# Mutating a minibinder against a LytR/AlgR family regulator

The target came from a LytR/AlgR family response regulator transcription factor of Zunongwangia profunda: LKAVDKAIGKRKVQMSIPKSFYVQSDKRLIKINPNDINYVEACGNYVFIHLEAQKIFTYCSLRKLIEKLDCENFVQTHRSYIINIDKIKDIEDNSVLIGNKVISISRRFRKNVLNSIDVI

The starting design was a minibinder of 77 residues: SKEEELKELDFILFRALAKFVRRNAKYTGESEVFKEFMKKAERLAKKFEGKDFDIDKARREQEKLLEKEEEKIKESQ

Computed backbone of the complex, before any changes:
């Protein structure tokens, strides 16, 4: 991977302090701490929010969720995926490893991903 | 109003999908089983658009669809 000269936190200027938020899941409001999110997966007009031990299904678009999480070290890798940069174990030209899941990086989003990581 | 009825249809649909996810977690995520159910549930919700909306009937029909698809899952095991 090629290093991207982007200062940590440039995208976070949009929000002053990262905070937990709530999502509707069935009959419950579930508190989400952004730091606990491994990745988000789009499914039609809904998303699965993948935490370490569970996934949460809610009515939300990726666009709306990335706007909420923009200052929390999240980057879109694919039209269907947003990842938590702090959870990346391994990265290749076309994918990232988060936990045991390999998540694609599409060509359209490669520059965004490269701009979001710091390589020595 | 018509706008309120449409929001109720979205809520009924979301609840059916969320119920599927809660009861059938094994078959969600990248699973074609969930995607197929979602498409059927969305088509069913669309049949109520543009008509005099019966909230109770719409809810019952989504529940019937969920039960039907869950039976298919049991039979395929």
């Amino acid at each position: 991977l090629k290093a991207v000269d982007k200062a940590i936190g440039k995208r976070k200027v949009q929000m002053s302090i990262p905070k937990s938020f709530y999502v509707q899941s069935d009959k419950r409001l579930i508190k989400i701490n952004p730091n606990d999110i491994n990745y988000v997966e789009a499914c039609g007009n809904y998303v699965f929010i993948h935490l370490e031990a569970q996934k949460i299904f809610t009515y939300c678009s990726l666009r709306k969720l990335i706007e909420k999480l923009d200052c929390e070290n999240f980057v879109q890798t694919h039209r269907s995926y947003i990842i938590n940069i702090d959870k990346i174990k391994d990265i290749e030209d076309n994918s990232v490893l988060i936990g045991n899941k390999v998540i694609s990086i599409s060509r359209r989003f490669r520059k965004n991903v490269l701009n979001s990581i710091d390589v020595i | 109003s018509k706008e309120e009825e449409l929001k109720e249809l979205d809520f009924i649909l979301f609840r059916a999908l969320a119920k599927f996810v809660r009861r059938n977690a094994k078959y969600t995520g990248e699973s074609e089983v969930f995607k197929e159910f979602m498409k059927k549930a969305e088509r069913l919700a669309k049949k109520f658009e543009g008509k005099d909306f019966d909230i109770d009937k719409a809810r019952r029909e989504q529940e019937k669809l969920l039960e039907k698809e869950e039976e298919k899952i049991k039979e395929s095991q």

Let's begin with the site. The target's strands presented an aromatic patch of Tyr46, Phe48, Phe57 and Tyr59, beside a loop carrying Asp26 and Lys27. The binder met this surface with its first two helices and the loop between them.

Every effect on binding here was a computational judgment of a predicted structure, and neither structures nor outcomes were measured. Each mutant was compared with the parent sequence, meaning the best design up to that point.

## Arg15 to Tyr and Glu30 to Ser

The first mutant combined Arg15 to Tyr with Glu30 to Ser. On helix 1, Arg15 had touched the target's Lys27 and formed a salt bridge with Asp26, while Glu30, in the loop, had grazed the target's Glu41 and Lys101.

The pair came out far behind in the prediction, with no reliable binding pose. Losing the bridge may have mattered, but the two mutations could not be separated.

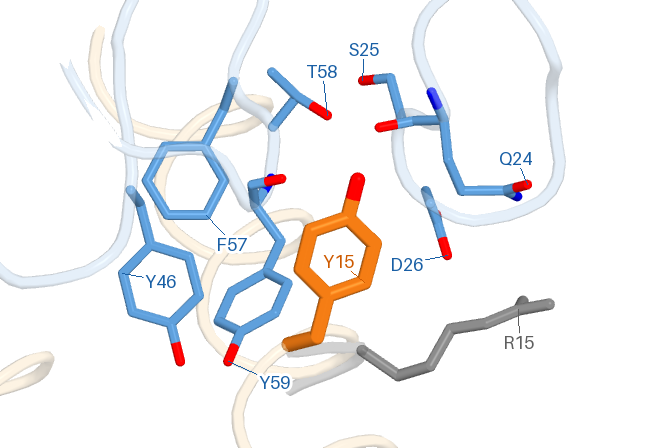
Arg15 to Tyr, overlaid on the parent pose near target Asp26, with the old side chain gray, the new one orange and target residues blue. In every panel, a dashed line is a polar contact in that particular model; the text goes by what most predictions agree on, which may be fewer bonds.

## Arg22 to His

Further along helix 1, Arg22 to His replaced another salt bridge partner of the target's Asp26.

This mutant was expected to be a much weaker binder, and it could not be placed with confidence. Histidine, shorter and mostly neutral, probably could not maintain the bridge.

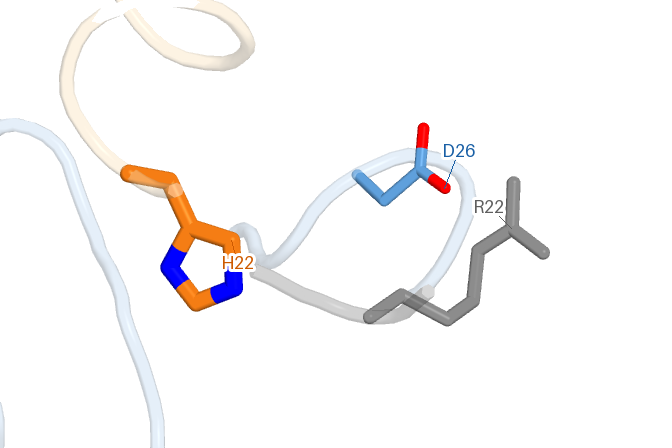
Arg22 to His, overlaid on the parent pose beside target Asp26.

## Glu42 to Ala

On helix 2, Glu42 to Ala trimmed a residue that had only brushed the target's Tyr46.

The prediction put it far behind and left its placement uncertain. So faint a contact did not explain so large a loss.

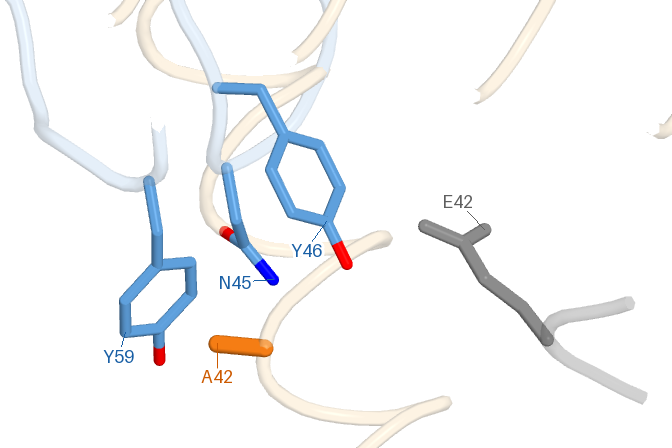
Glu42 to Ala, overlaid on the parent pose near target Asn45, Tyr46 and Tyr59.

## Met38 to Lys and Glu42 to Met

Next, Met38 to Lys accompanied Glu42 to Met on helix 2. Met38 had rested against the target's Cys43 and Tyr46, which binder Glu42 just reached.

The mutant came out behind in the prediction, without a dependable pose. A charge against that largely nonpolar surface was one possible cause.

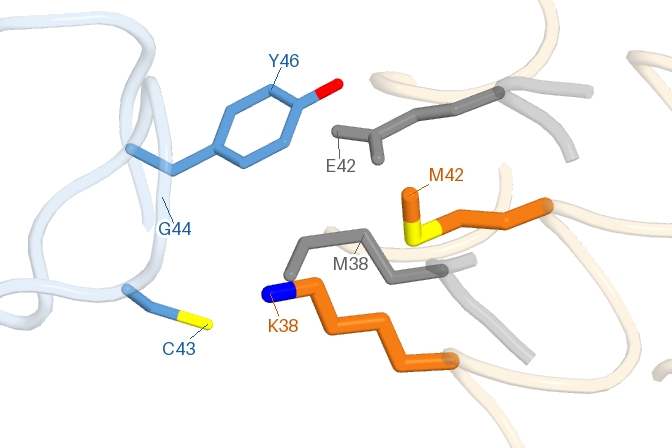
Met38 to Lys and Glu42 to Met, with target Cys43, Gly44 and Tyr46.

## Tyr27 to Phe

Tyr27 to Phe removed a hydroxyl from a binder loop residue with no lasting target contact.

The result was expected to be a stronger binder and became the parent sequence. Phe27 made no consistent contact either, so the contacts left the gain unexplained.

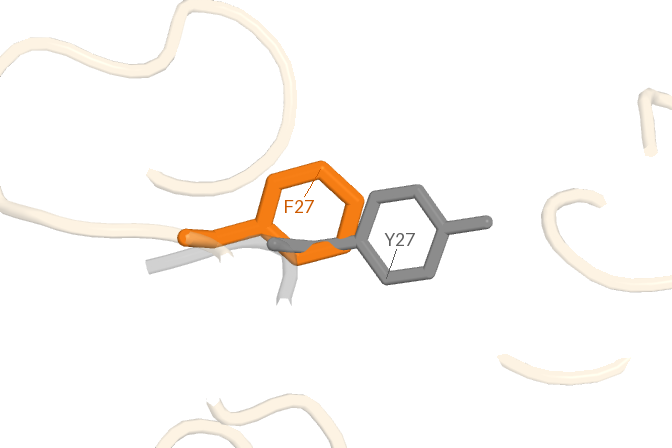
Tyr27 to Phe, with no target residue near enough to draw.

## Arg15 to Ser

Back on helix 1, Arg15 to Ser replaced a side chain that lay against the target's Asp26 and paired with its charge.

It fell far behind in the prediction, and no convincing pose emerged. Serine presumably gave up the salt bridge without compensation, and it also tends to favor helices less.

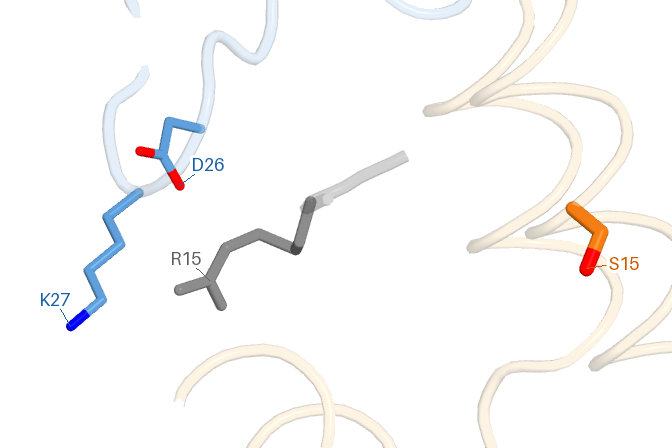
Arg15 to Ser, overlaid on the parent pose beside target Asp26 and Lys27.

## Phe14 to Glu and Phe27 to Asp

Phe14 to Glu and Phe27 to Asp exchanged two rings for acids. From helix 1, Phe14 had contacted the target's Gln24, Tyr46, Phe57, Thr58 and Tyr59, whereas binder Phe27 had no regular partner.

A much weaker binder was expected, with no trustworthy placement. Putting a charge into the aromatic patch seemed the likelier problem, though neither mutation was tested alone.

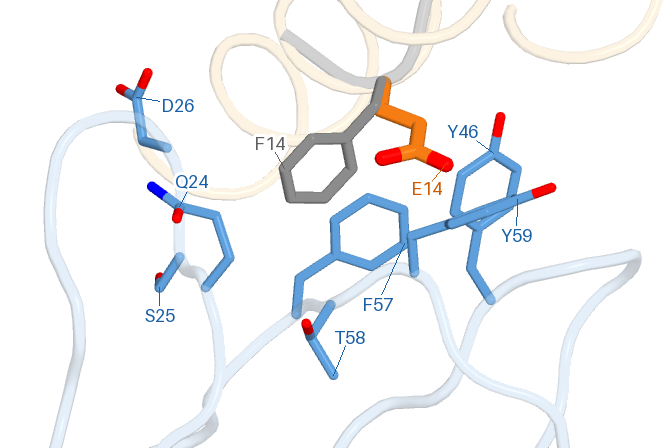
Phe14 to Glu, overlaid on the parent pose among target Gln24, Tyr46, Phe57 and Tyr59.

## Ala25 to Pro

In the binder's loop, Ala25 to Pro changed a residue that had scarcely reached the target's Lys55.

This mutant came out ahead in the prediction and was carried forward. Both Pro25 and Phe27 now made backbone hydrogen bonds to that lysine. Proline restricts the backbone, so it may have held the loop in a shape suited to those bonds.

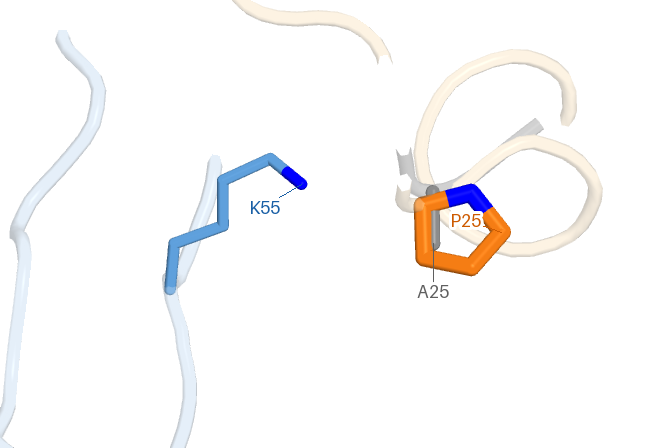
Ala25 to Pro beside target Lys55.

## Val21 to Ala

Val21 to Ala shortened a helix 1 side chain nestled against the target's Phe48 and Phe57.

It was expected to be a weaker binder. Ala21 kept only Phe57, while binder Phe14 lost target Gln24 and binder Arg15 lost its salt bridge. New hydrogen bonds from binder Asp10 to target Asn45, Tyr46 and Tyr59 apparently did not make up for these losses.

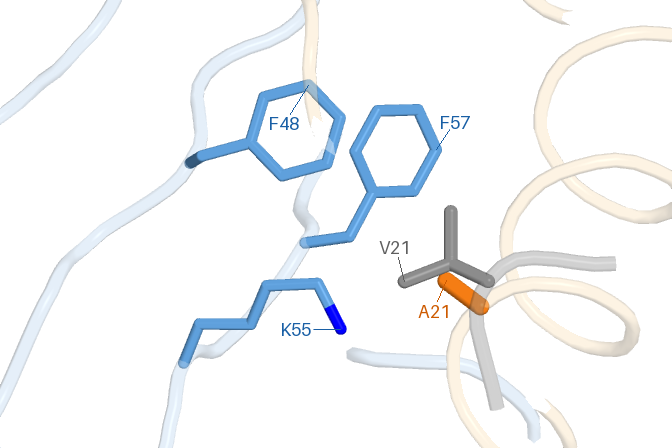
Val21 to Ala, with target Phe48, Lys55 and Phe57.

## Met38 to Lys

Now Met38 to Lys appeared alone, where helix 2 met the target's Cys43 and Tyr46.

In the prediction it came out behind. Lysine still touched both residues, which suggested that reaching them was not enough and that the spot preferred an uncharged side chain.

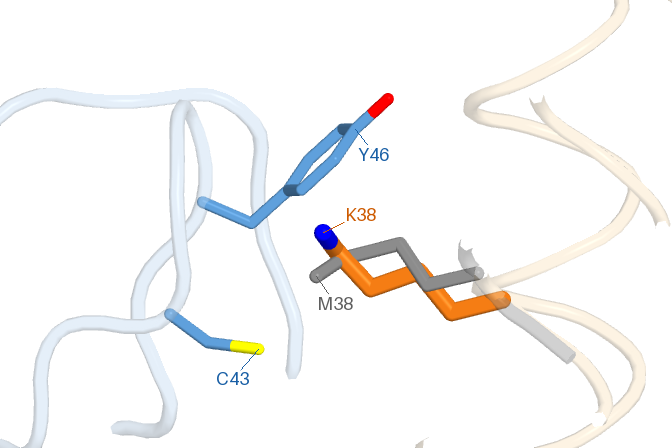
Met38 to Lys against target Cys43 and Tyr46.

## Glu30 to Ile

Consider Glu30 to Ile. By now this loop glutamate had a salt bridge to the target's Lys101, a hydrogen bond to its Tyr81 and a backbone hydrogen bond to its Glu41.

The mutant was expected to be a far weaker binder. Isoleucine kept the backbone bond and leaned on Glu41, but lost both other links. Those evidently outweighed any relief from separating two negative charges.

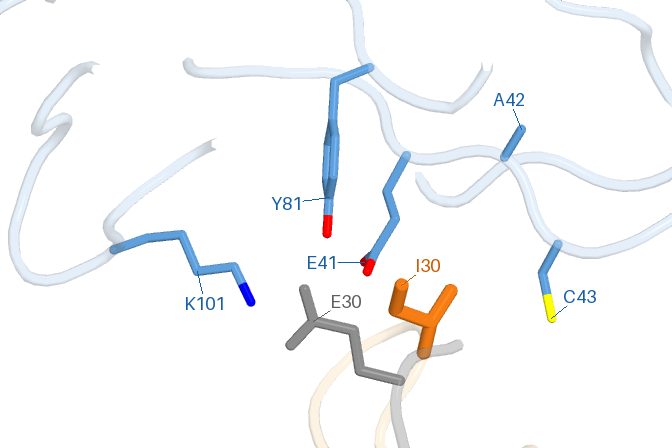
Glu30 to Ile among target Glu41, Tyr81 and Lys101.

## Leu13 to Trp

Leu13 to Trp enlarged a helix 1 residue at the fringe of the target's Tyr46.

It came out far behind in the prediction. Tryptophan gained no real contact, and the salt bridge from binder Arg15 to target Asp26 disappeared. Perhaps the bulk disturbed how the helix sat.

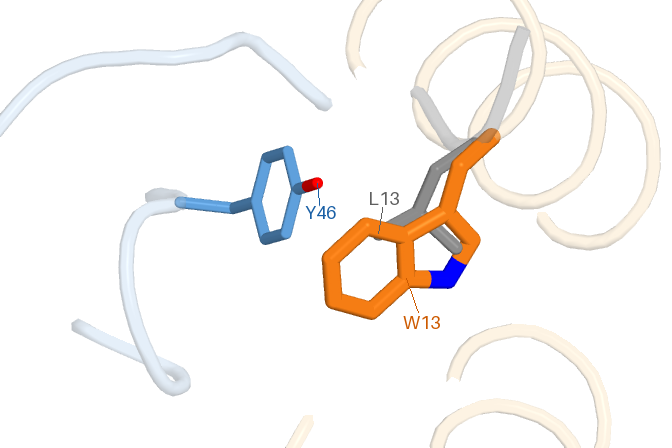
Leu13 to Trp near target Tyr46.

## Phe14 to Trp

What about Phe14 to Trp? The binder's original ring had sat among the target's Gln24, Tyr46, Phe57, Thr58 and Tyr59.

The expectation was a much weaker binder. Tryptophan picked up target Ser25 but let go of Phe57 and Thr58, as though the larger ring could not settle into the same space.

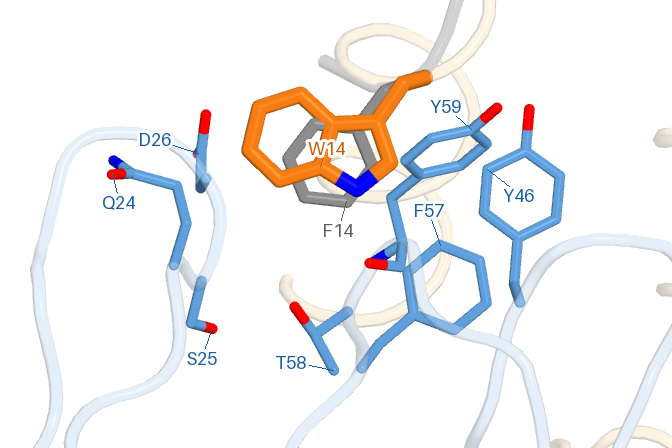
Phe14 to Trp among target Gln24, Ser25, Tyr46, Phe57 and Tyr59.

## Leu17 to Arg

One helical turn along, Leu17 to Arg altered a residue lying across the target's Tyr46 and Phe57.

This one finished far behind in the prediction. Arginine retained both contacts and even added a hydrogen bond to Tyr46, but partly burying its charge probably cost more than that bond returned.

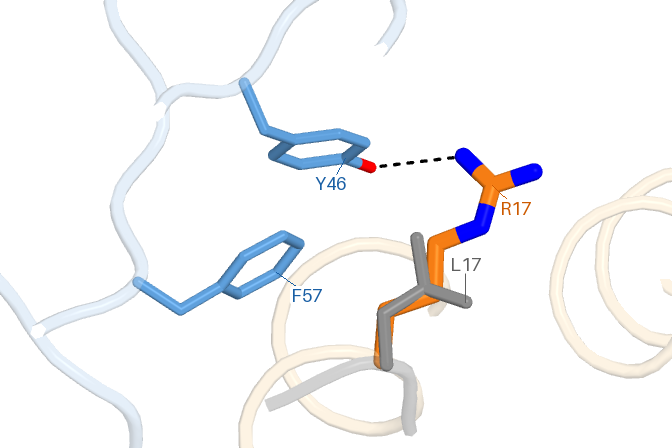
Leu17 to Arg against target Tyr46 and Phe57.

## Arg15 to Glu and Thr28 to Asp

Arg15 to Glu came with Thr28 to Asp. Arg15 had bridged to the target's Asp26 while lying against its similarly positive Lys27. In the binder's loop, Thr28 had touched target Lys55.

The pair came out ahead in the prediction and became the parent sequence. Asp28 kept the Lys55 contact and formed a salt bridge with target Lys101, despite the target's acidic Glu41 nearby. Glu15 only grazed Lys27, while binder Arg22 settled against target Asp26 and Arg28. The new bridge and reduced repulsion from Lys27 may both have helped, but neither mutation could be credited alone.

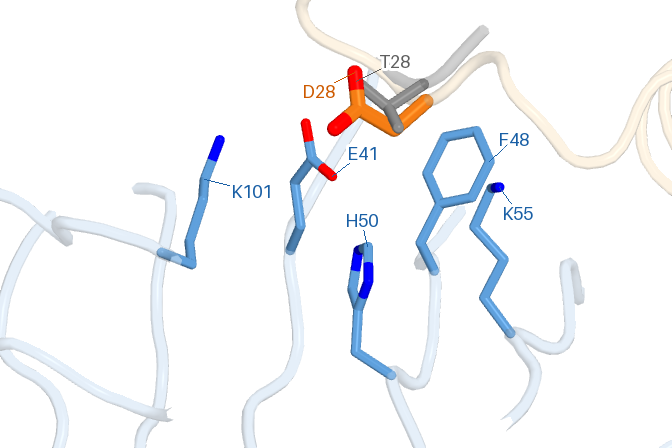
Thr28 to Asp among target Glu41, Lys55 and Lys101.

## Gly29 to Asn

Gly29 to Asn added a side chain where the binder's loop made a backbone hydrogen bond to the target's Glu41.

The mutant was expected to be a much weaker binder. Asn29 bonded to Glu41 and touched target Phe48, but binder Glu30 lost its backbone bond to Glu41, and binder Phe14 lost target Gln24. The loop may have needed glycine's small size or backbone freedom.

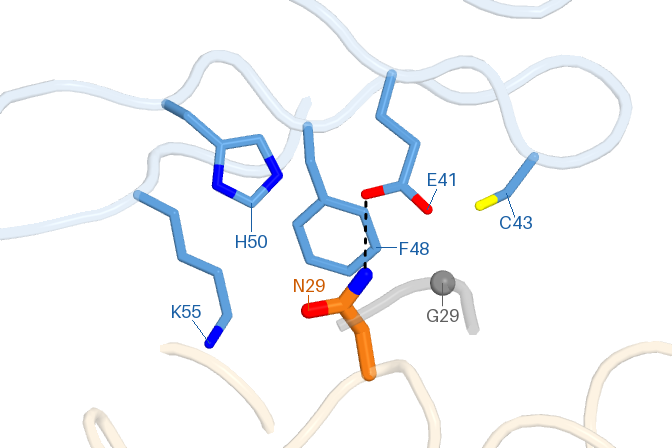
Gly29 to Asn near target Glu41 and Phe48.

## Phe14 to Thr

Phe14 to Thr put a small polar residue where the binder's ring had spanned the target's Gln24, Tyr46 and Phe57 through Tyr59.

The prediction placed it far behind. Threonine reached only Tyr46, and a hydrogen bond there was apparently a poor substitute for broad aromatic packing.

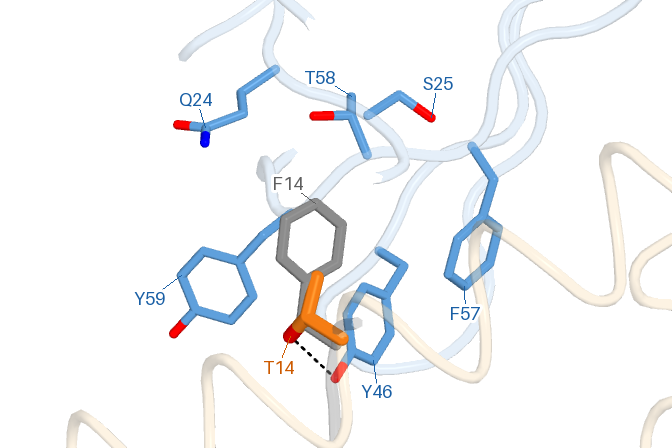
Phe14 to Thr among target Gln24, Tyr46, Phe57 and Tyr59.

## Phe11 to Leu and Glu15 to Asp

Phe11 to Leu and Glu15 to Asp changed helix 1 residues that had lightly touched the target's Gln24 and Lys27, respectively.

The mutant came out about level in the prediction, so the parent sequence stayed. Leu11 had no persistent contact, and Asp15 rested against Lys27. Both mutations may have been minor, or their effects may have cancelled.

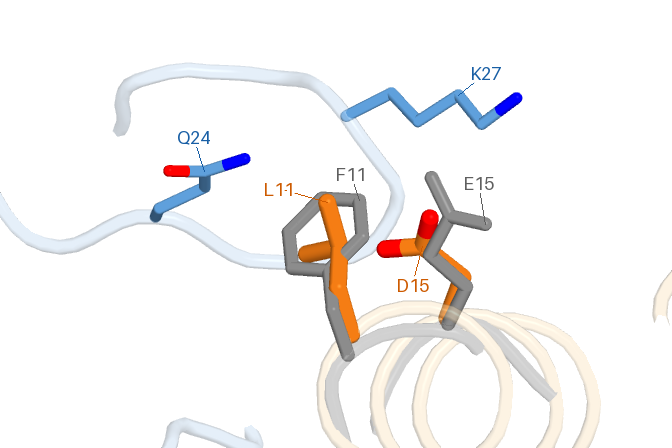
Phe11 to Leu and Glu15 to Asp, with target Gln24 and Lys27.

## The final design and what the target favored

The best design carried Arg15 to Glu, Ala25 to Pro, Tyr27 to Phe and Thr28 to Asp: SKEEELKELDFILFEALAKFVRRNPKFDGESEVFKEFMKKAERLAKKFEGKDFDIDKARREQEKLLEKEEEKIKESQ

It was expected to be a far stronger binder than the starting design, and its interface was predicted with confidence.

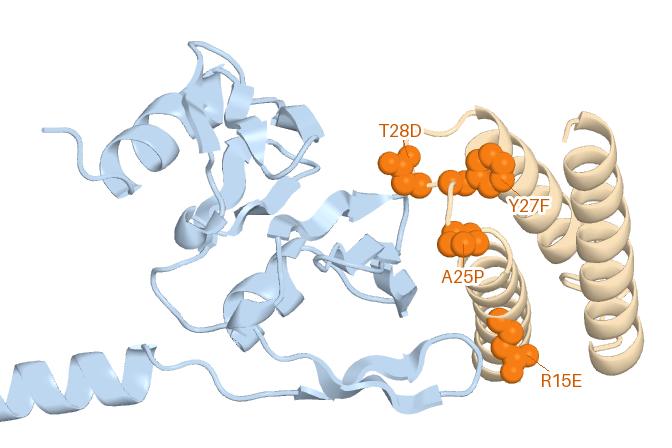
The final complex, with the target pale blue, the binder pale orange and the mutated side chains as orange spheres.

So what should you take away? The predictions favored a nonpolar center over the target's aromatic patch. On the binder, that meant Phe14, where larger and smaller replacements both fared badly, supported by Leu17, Val21 and Met38. Binder Ala18 and Phe34 also made contact but were never varied.

Around that center, they favored matched charges, with binder Arg22 facing target Asp26 and binder Asp28 and Glu30 facing target Lys101. They also favored a binder loop with Pro25, Phe27 and Gly29, making backbone hydrogen bonds to the target's Lys55 and Glu41.

The predictions argued against putting charge into the center, shrinking binder Val21, or adding bulk at binder Leu13 or Gly29. They also favored keeping binder Glu42, a reminder that a residue with little contact was not necessarily free to change.